Researcher: Which surface of the cold shock-like protein CspA, from Alphaproteobacteria, does this 88-residue minibinder cover?

Target: MAKGEVRWFNYKKGYGFISQDGQEENDVFVHISAVKASGITKLQEGQKVEYEIKEQKNGKMAAENLKTSE

Starting binder: SLEARKAREFRKDVELFVRYARRRARSEDSLRRAVRNVFNLAFFIIEFLGLSKKLKRRVRELSKEPSDESADRLRKLAKRYAEEEENQ

Computed backbone of the complex, before any changes:
Amino acid sequence: MAKGEVRWFNYKKGYGFISQDGQEENDVFVHISAVKASGITKLQEGQKVEYEIKEQKNGKMAAENLKTSE
Amino acid sequence: SLEARKAREFRKDVELFVRYARRRARSEDSLRRAVRNVFNLAFFIIEFLGLSKKLKRRVRELSKEPSDESADRLRKLAKRYAEEEENQ
């Protein structure tokens, strides 16, 4: 499980990006469907999150199973 | 148009990615790694928004040598792409 902070999330676009603690050069894509599936109503810039990095159907890695710590 | 809007959003995202990479880089090696990540994120956006295959190929070519210069070339490519879509 990875940890990081939300760089930004744009609800109109339906995606955003999350930092990865210990790997500041590797931001991770997150789709709105993963946010909703995680039970998160609102994901805000700077919010600390834990998440899993999972391979998508296109073979690329994205964030899923997000948990916030407020 | 819808395509022009998507192209503008792609350009905005690229500008932000490059800004973050430069702000966080602490060495030439860390900048190169951050720019590689910028290209990976750009590919996600191209696929998610369904942007042109020609754009994707051009971005892939730039991604082969991640550097501060290739980041600038990516920014310019995204700007040119958005301008071209505005003229469609």

Modeller: Two binder helices lie across a sheet bearing the target's aromatic W8, Y15, F17, F29 and H31, bordered by its charged R7, K13, E25, D27, E45 and K60. Every structure and binding outcome here is computed, not measured. Each step is compared with the parent sequence, the best design so far, and only predicted gains carry forward. Residues belong to the binder unless I assign them to the target.

Researcher: What does R5K do?

Modeller: R5, in helix 1, has no stable target contact. Predicted binding is about the same. K5 sits near the target's like-charged K12, apparently at little cost.

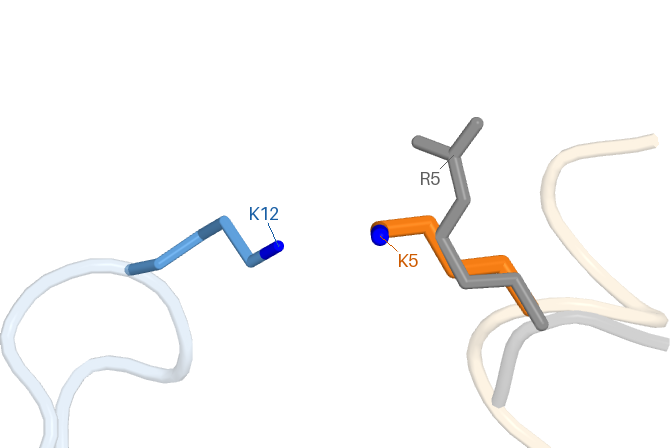
R5K beside target K12, with the old side chain gray, the new one orange and the target's residues blue. Dashes in these pictures mark polar contacts in a single prediction; a bond that most other predictions lack is treated as absent in the text.

Researcher: And R24D with L49E?

Modeller: R24, in helix 1, rests against target R7 despite their like charges, while L49, in helix 2, grazes target Y15. The pair is predicted to bind worse. D24 forms a salt bridge with target R7, and E49 skims target K13 and Y15. Lost arginine packing may outweigh the charge match, though either mutation could be responsible.

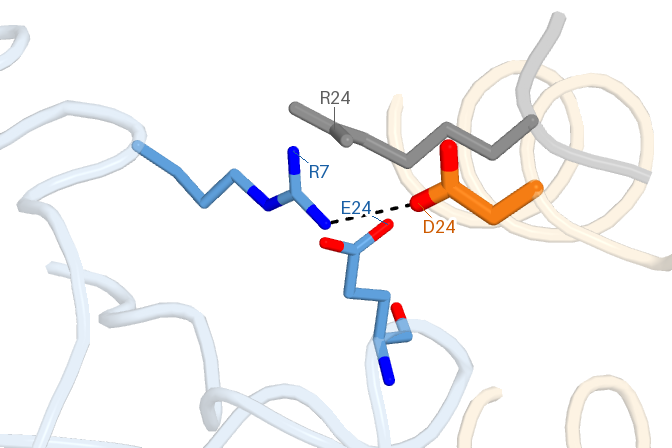
R24D with target R7 and E24.

Researcher: What about D13Q with L41M?

Modeller: D13, in helix 1, touches target W8, pairs with target K13 and hydrogen-bonds to target Y15. L41, in helix 2, lies against target F17 and D27. The result is a large predicted loss, with no reliable placement of the binder. Removing aspartate's charge is a plausible cause, but it isn't isolated.

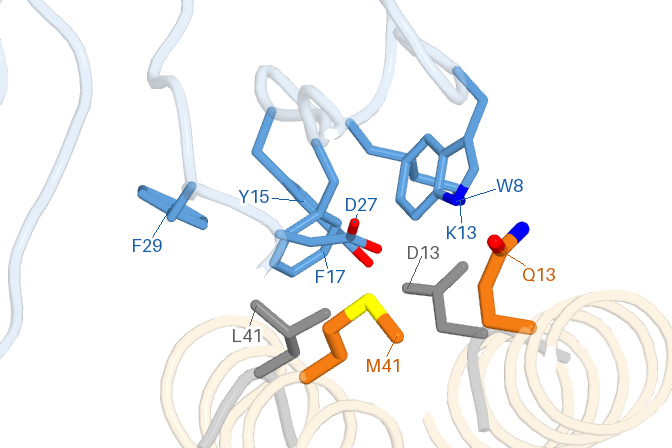
D13Q and L41M with target W8, K13, Y15, F17, D27 and F29.

Researcher: How do N37T and F48S fare?

Modeller: Both are in helix 2. N37 touches target E25 and N26 and hydrogen-bonds to the backbone of target D27, while F48 covers target Y15 and H31. This variant is predicted to bind far worse. Its contacts are uncertain, but the shorter side chains could sacrifice both the backbone bond and aromatic packing.

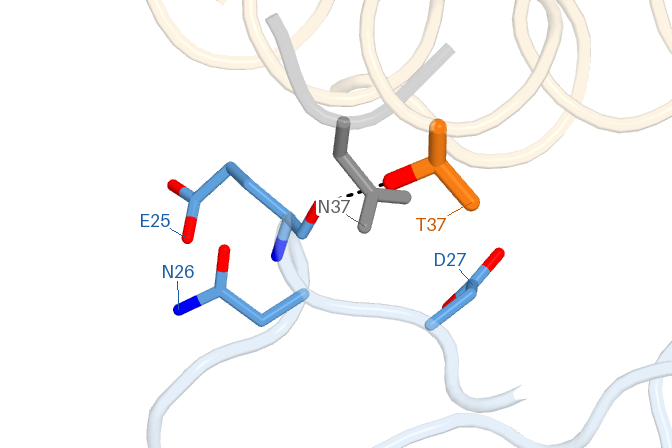
N37T with target E25, N26 and D27.

Researcher: And D13N with N37Q?

Modeller: These alter the aspartate that meets target W8, K13 and Y15, and the asparagine bonded to target D27's backbone. They are computed to be strongly unfavorable. No dependable complex emerges, which suggests that charge at 13, length at 37, or both matter.

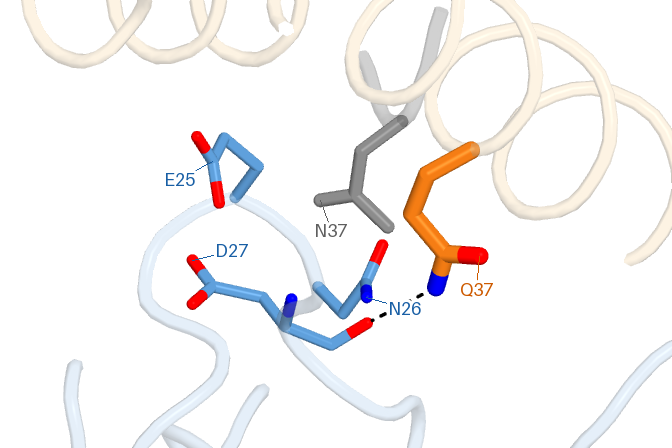
N37Q with target E25, N26 and D27.

Researcher: What happens with E9D and F48H?

Modeller: E9, in helix 1, lies against target K13 in a salt bridge, and F48 contacts target Y15 and H31. Predicted binding hardly changes. D9 keeps the packing without the bridge. H48 retains both ring contacts and hydrogen-bonds to target K13's backbone, while Y20 engages target R7. Histidine's ring may stand in for phenylalanine's.

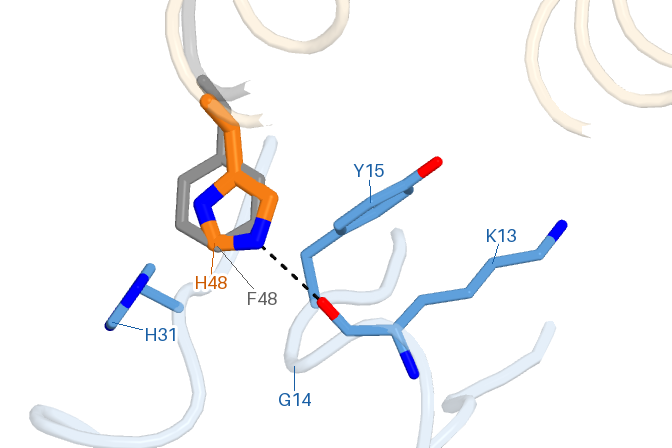
F48H with target K13, G14, Y15 and H31.

Researcher: What about Y20Q with L41K?

Modeller: Y20, in helix 1, only brushes target R7, W8 and E45, and L41 rests on target F17 and D27. The pair is predicted to improve binding and joins the parent sequence. K41 keeps that packing and adds a salt bridge to target D27, while Q20 makes only glancing contact. Nearby contacts rearrange, with N37 gaining hydrogen bonds to target E25 and D27. Lysine's hydrocarbon stem and charged tip seem suited to a ring beside an acid, though Q20 may contribute.

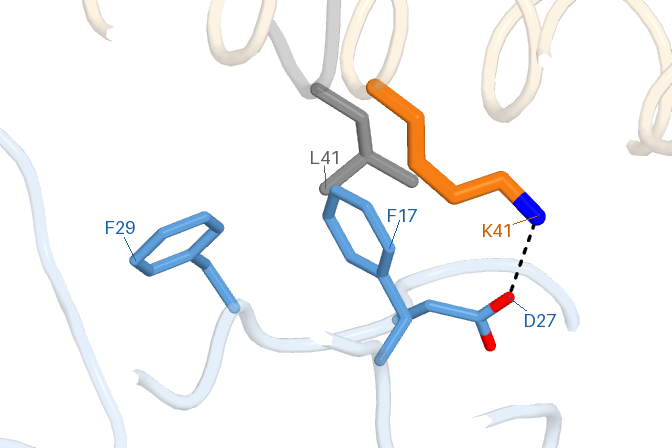
L41K with target F17, D27 and F29.

Researcher: And K41Q alone?

Modeller: K41 spans target F17 and D27, pairing with the acid. Its replacement is predicted to impair binding. Q41 contacts only target F17, and bonds around target E25 shift, supporting the idea that lysine's charge helps.

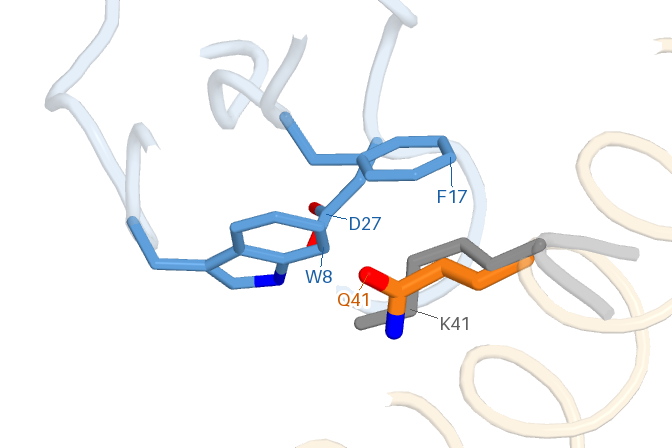
K41Q with target W8, F17 and D27.

Researcher: What does F48S do by itself?

Modeller: In this parent sequence, F48 nestles against target Y15, F29 and H31. The predicted loss is large, and the binder can't be placed with confidence. With the mutation isolated, the likely explanation is that serine is too small and polar to cover those rings.

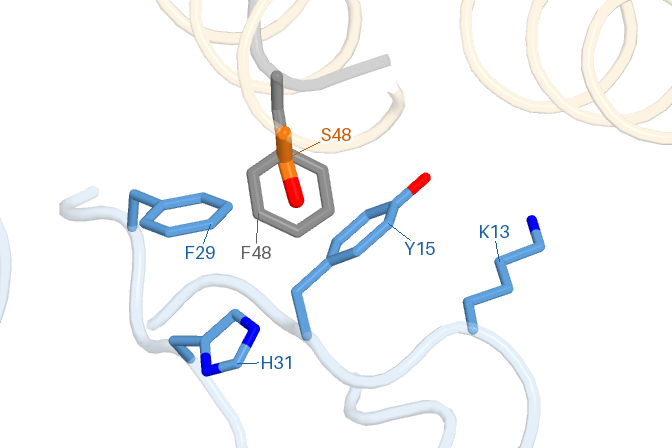
F48S with target K13, Y15, F29 and H31.

Researcher: How about A34K with F44Y?

Modeller: In helix 2, A34 touches target E25, and F44 lies on target F29 and K60. This step is computed to be unfavorable. K34 gains a salt bridge to target E25, and Y44 adds contact with target F17 and M61, hydrogen-bonding to the latter's backbone. But L16 leaves target W8, and R24 leaves target R7 and E25. The larger side chains may displace helix 1.

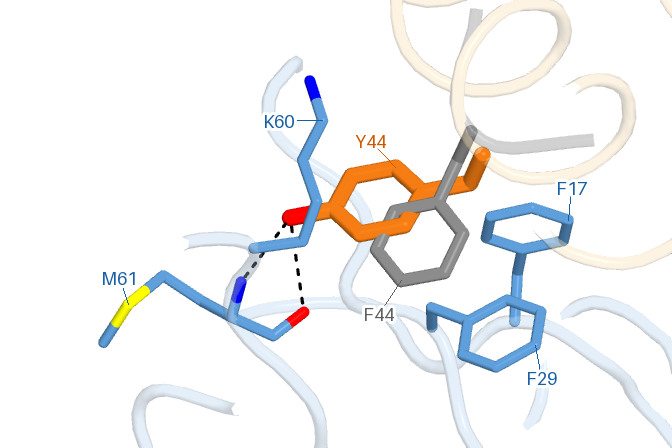
F44Y with target F17, F29, K60 and M61.

Researcher: And F17M?

Modeller: The binder's F17, in helix 1, meets the target's W8 and F17. The variant is predicted to bind better and becomes the parent sequence. M17 keeps only target W8, but Q20 now hydrogen-bonds to target E45 and the backbone of target R7, and E9 gains a backbone hydrogen bond with target K13. Flexible methionine may let the helix settle more closely.

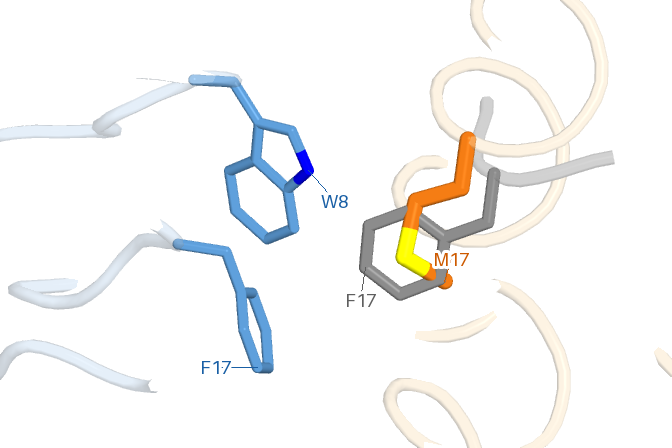
Binder F17M with target W8 and F17.

Researcher: What comes of E9D with R36E?

Modeller: E9 has packing, a backbone hydrogen bond and a salt bridge with target K13. R36, in helix 2, pairs with target E25. There is a predicted gain, so both mutations are kept. D9 retains all but the salt bridge, and E36 has no persistent target contact. These contacts don't explain the gain.

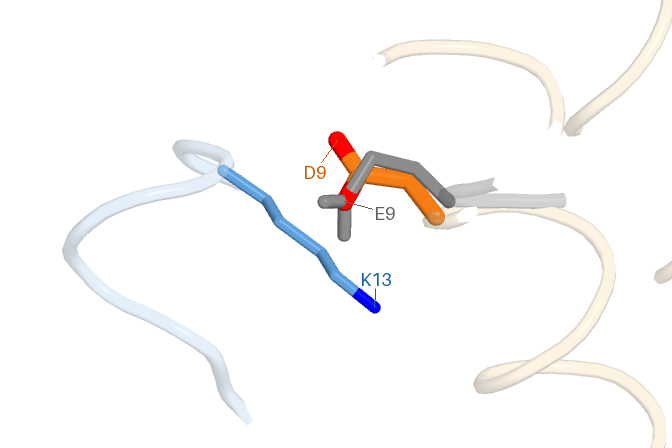
E9D with target K13.

Researcher: And Q20L?

Modeller: Q20 hydrogen-bonds to target E45 and target R7's backbone. Leucine is predicted to impair binding. It merely grazes target R7, W8 and E45, and its inability to replace the amide's bonds probably accounts for the loss.

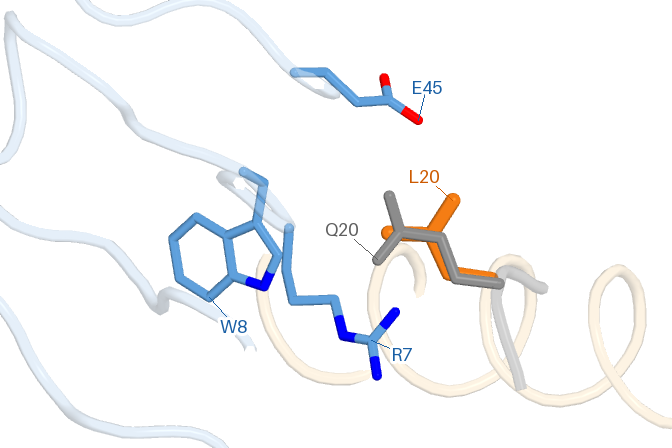
Q20L with target R7, W8 and E45.

Researcher: What about Q20R with A34R?

Modeller: Q20 has those same bonds, and A34 sits against target E25. The variant is predicted to bind far worse. R20 forms a salt bridge with target E45, as R34 does with target E25, yet L16 and M17 lose target W8, and D9 loses its backbone bond. As with A34K and F44Y, added bulk may pry helix 1 away, though neither mutation is isolated.

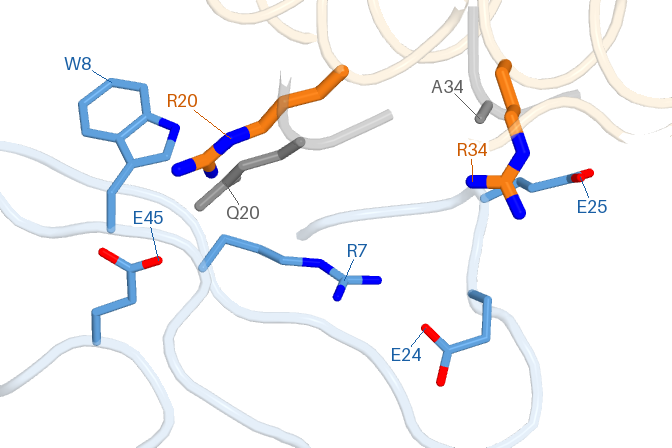
Q20R and A34R with target R7, W8, E24, E25 and E45.

Researcher: How does K12E fare?

Modeller: The binder's K12, in helix 1, scarcely reaches target K13. The mutation is computed to be favorable and enters the parent sequence. E12 forms a salt bridge with target K13, and E47 gains packing against target K60. Turning a like charge into an opposite one probably helps.

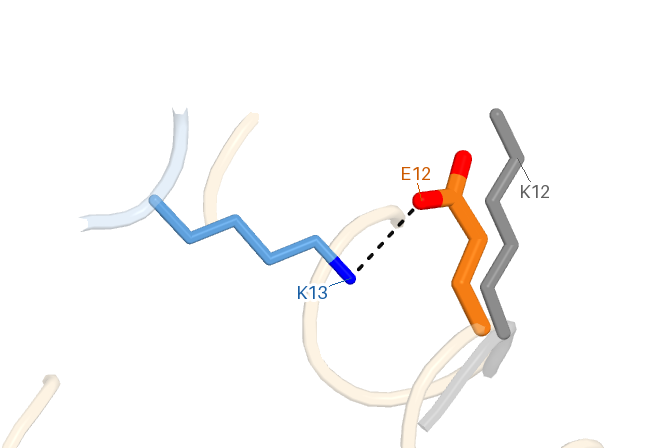
K12E with target K13.

Researcher: And K41Y with F44I?

Modeller: K41 lies on target F17 and pairs with target D27, near the like charge of target R7. F44 touches target F17, F29 and K60. A large predicted loss follows. Y41 keeps the packing but trades the salt bridge for a hydrogen bond, I44 misses target K60, and N37 loses its backbone bond. Contacts with target E25 also thin out. Lost charge and altered shape may both contribute.

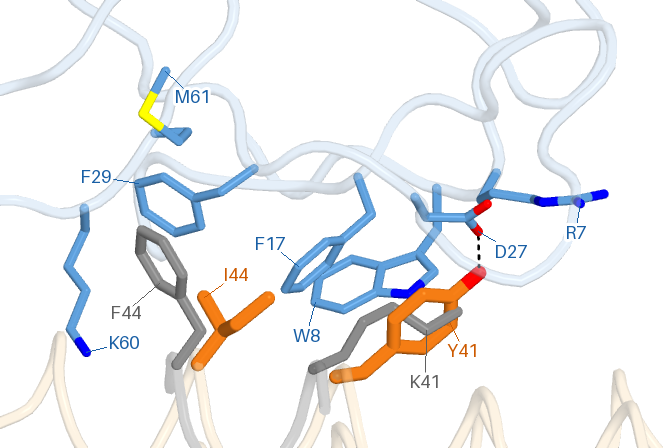
K41Y and F44I with target R7, W8, F17, D27, F29, K60 and M61.

Researcher: What does R23N do?

Modeller: R23, in helix 1, just brushes target E45. Predicted binding is essentially unchanged, so the parent sequence stays. N23 has no lasting contact, suggesting a peripheral position.

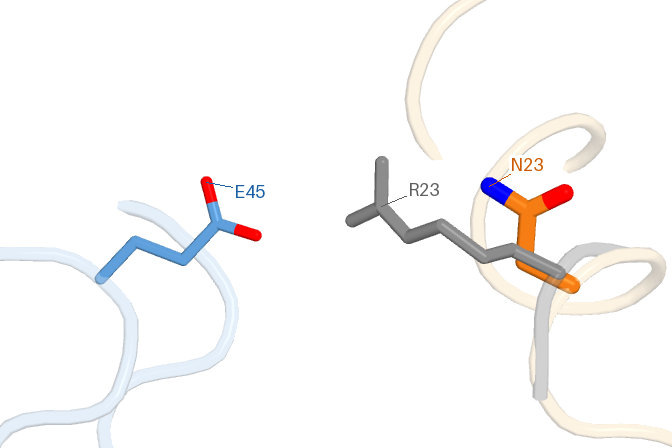
R23N with target E45.

Researcher: Which design ranks highest overall?

Modeller: The one carrying E9D, K12E, F17M, Q20 in place of Y20, R36E and L41K. It is predicted to bind far better than the start, with a confidently modelled interface.

Its sequence: SLEARKARDFREDVELMVRQARRRARSEDSLRRAVENVFNKAFFIIEFLGLSKKLKRRVRELSKEPSDESADRLRKLAKRYAEEEENQ

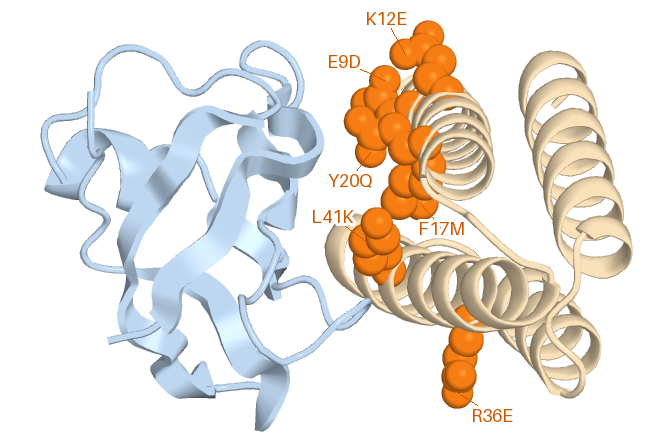
The final complex, with the target pale blue, the binder pale orange and side chains that differ from the start as orange spheres.

Researcher: So what does this target want from a binder?

Modeller: The predictions favor hydrophobic cover for its aromatic face: L16 and a flexible M17 on target W8, F44 and I45 across the neighboring rings, and a ring at 48 against target Y15 and H31. Around that core, they favor acids at 12 and 13 for target K13, glutamine at 20 for target R7 and E45, and asparagine at 37 and lysine at 41 for target D27.

They disfavor serine at 48, leucine at 20 and removing the charge of K41. Paired mutations also caution, less directly, against altering D13, N37 or F44, or enlarging A34. A new salt bridge appears to be a poor trade when packing on target W8 is lost with it.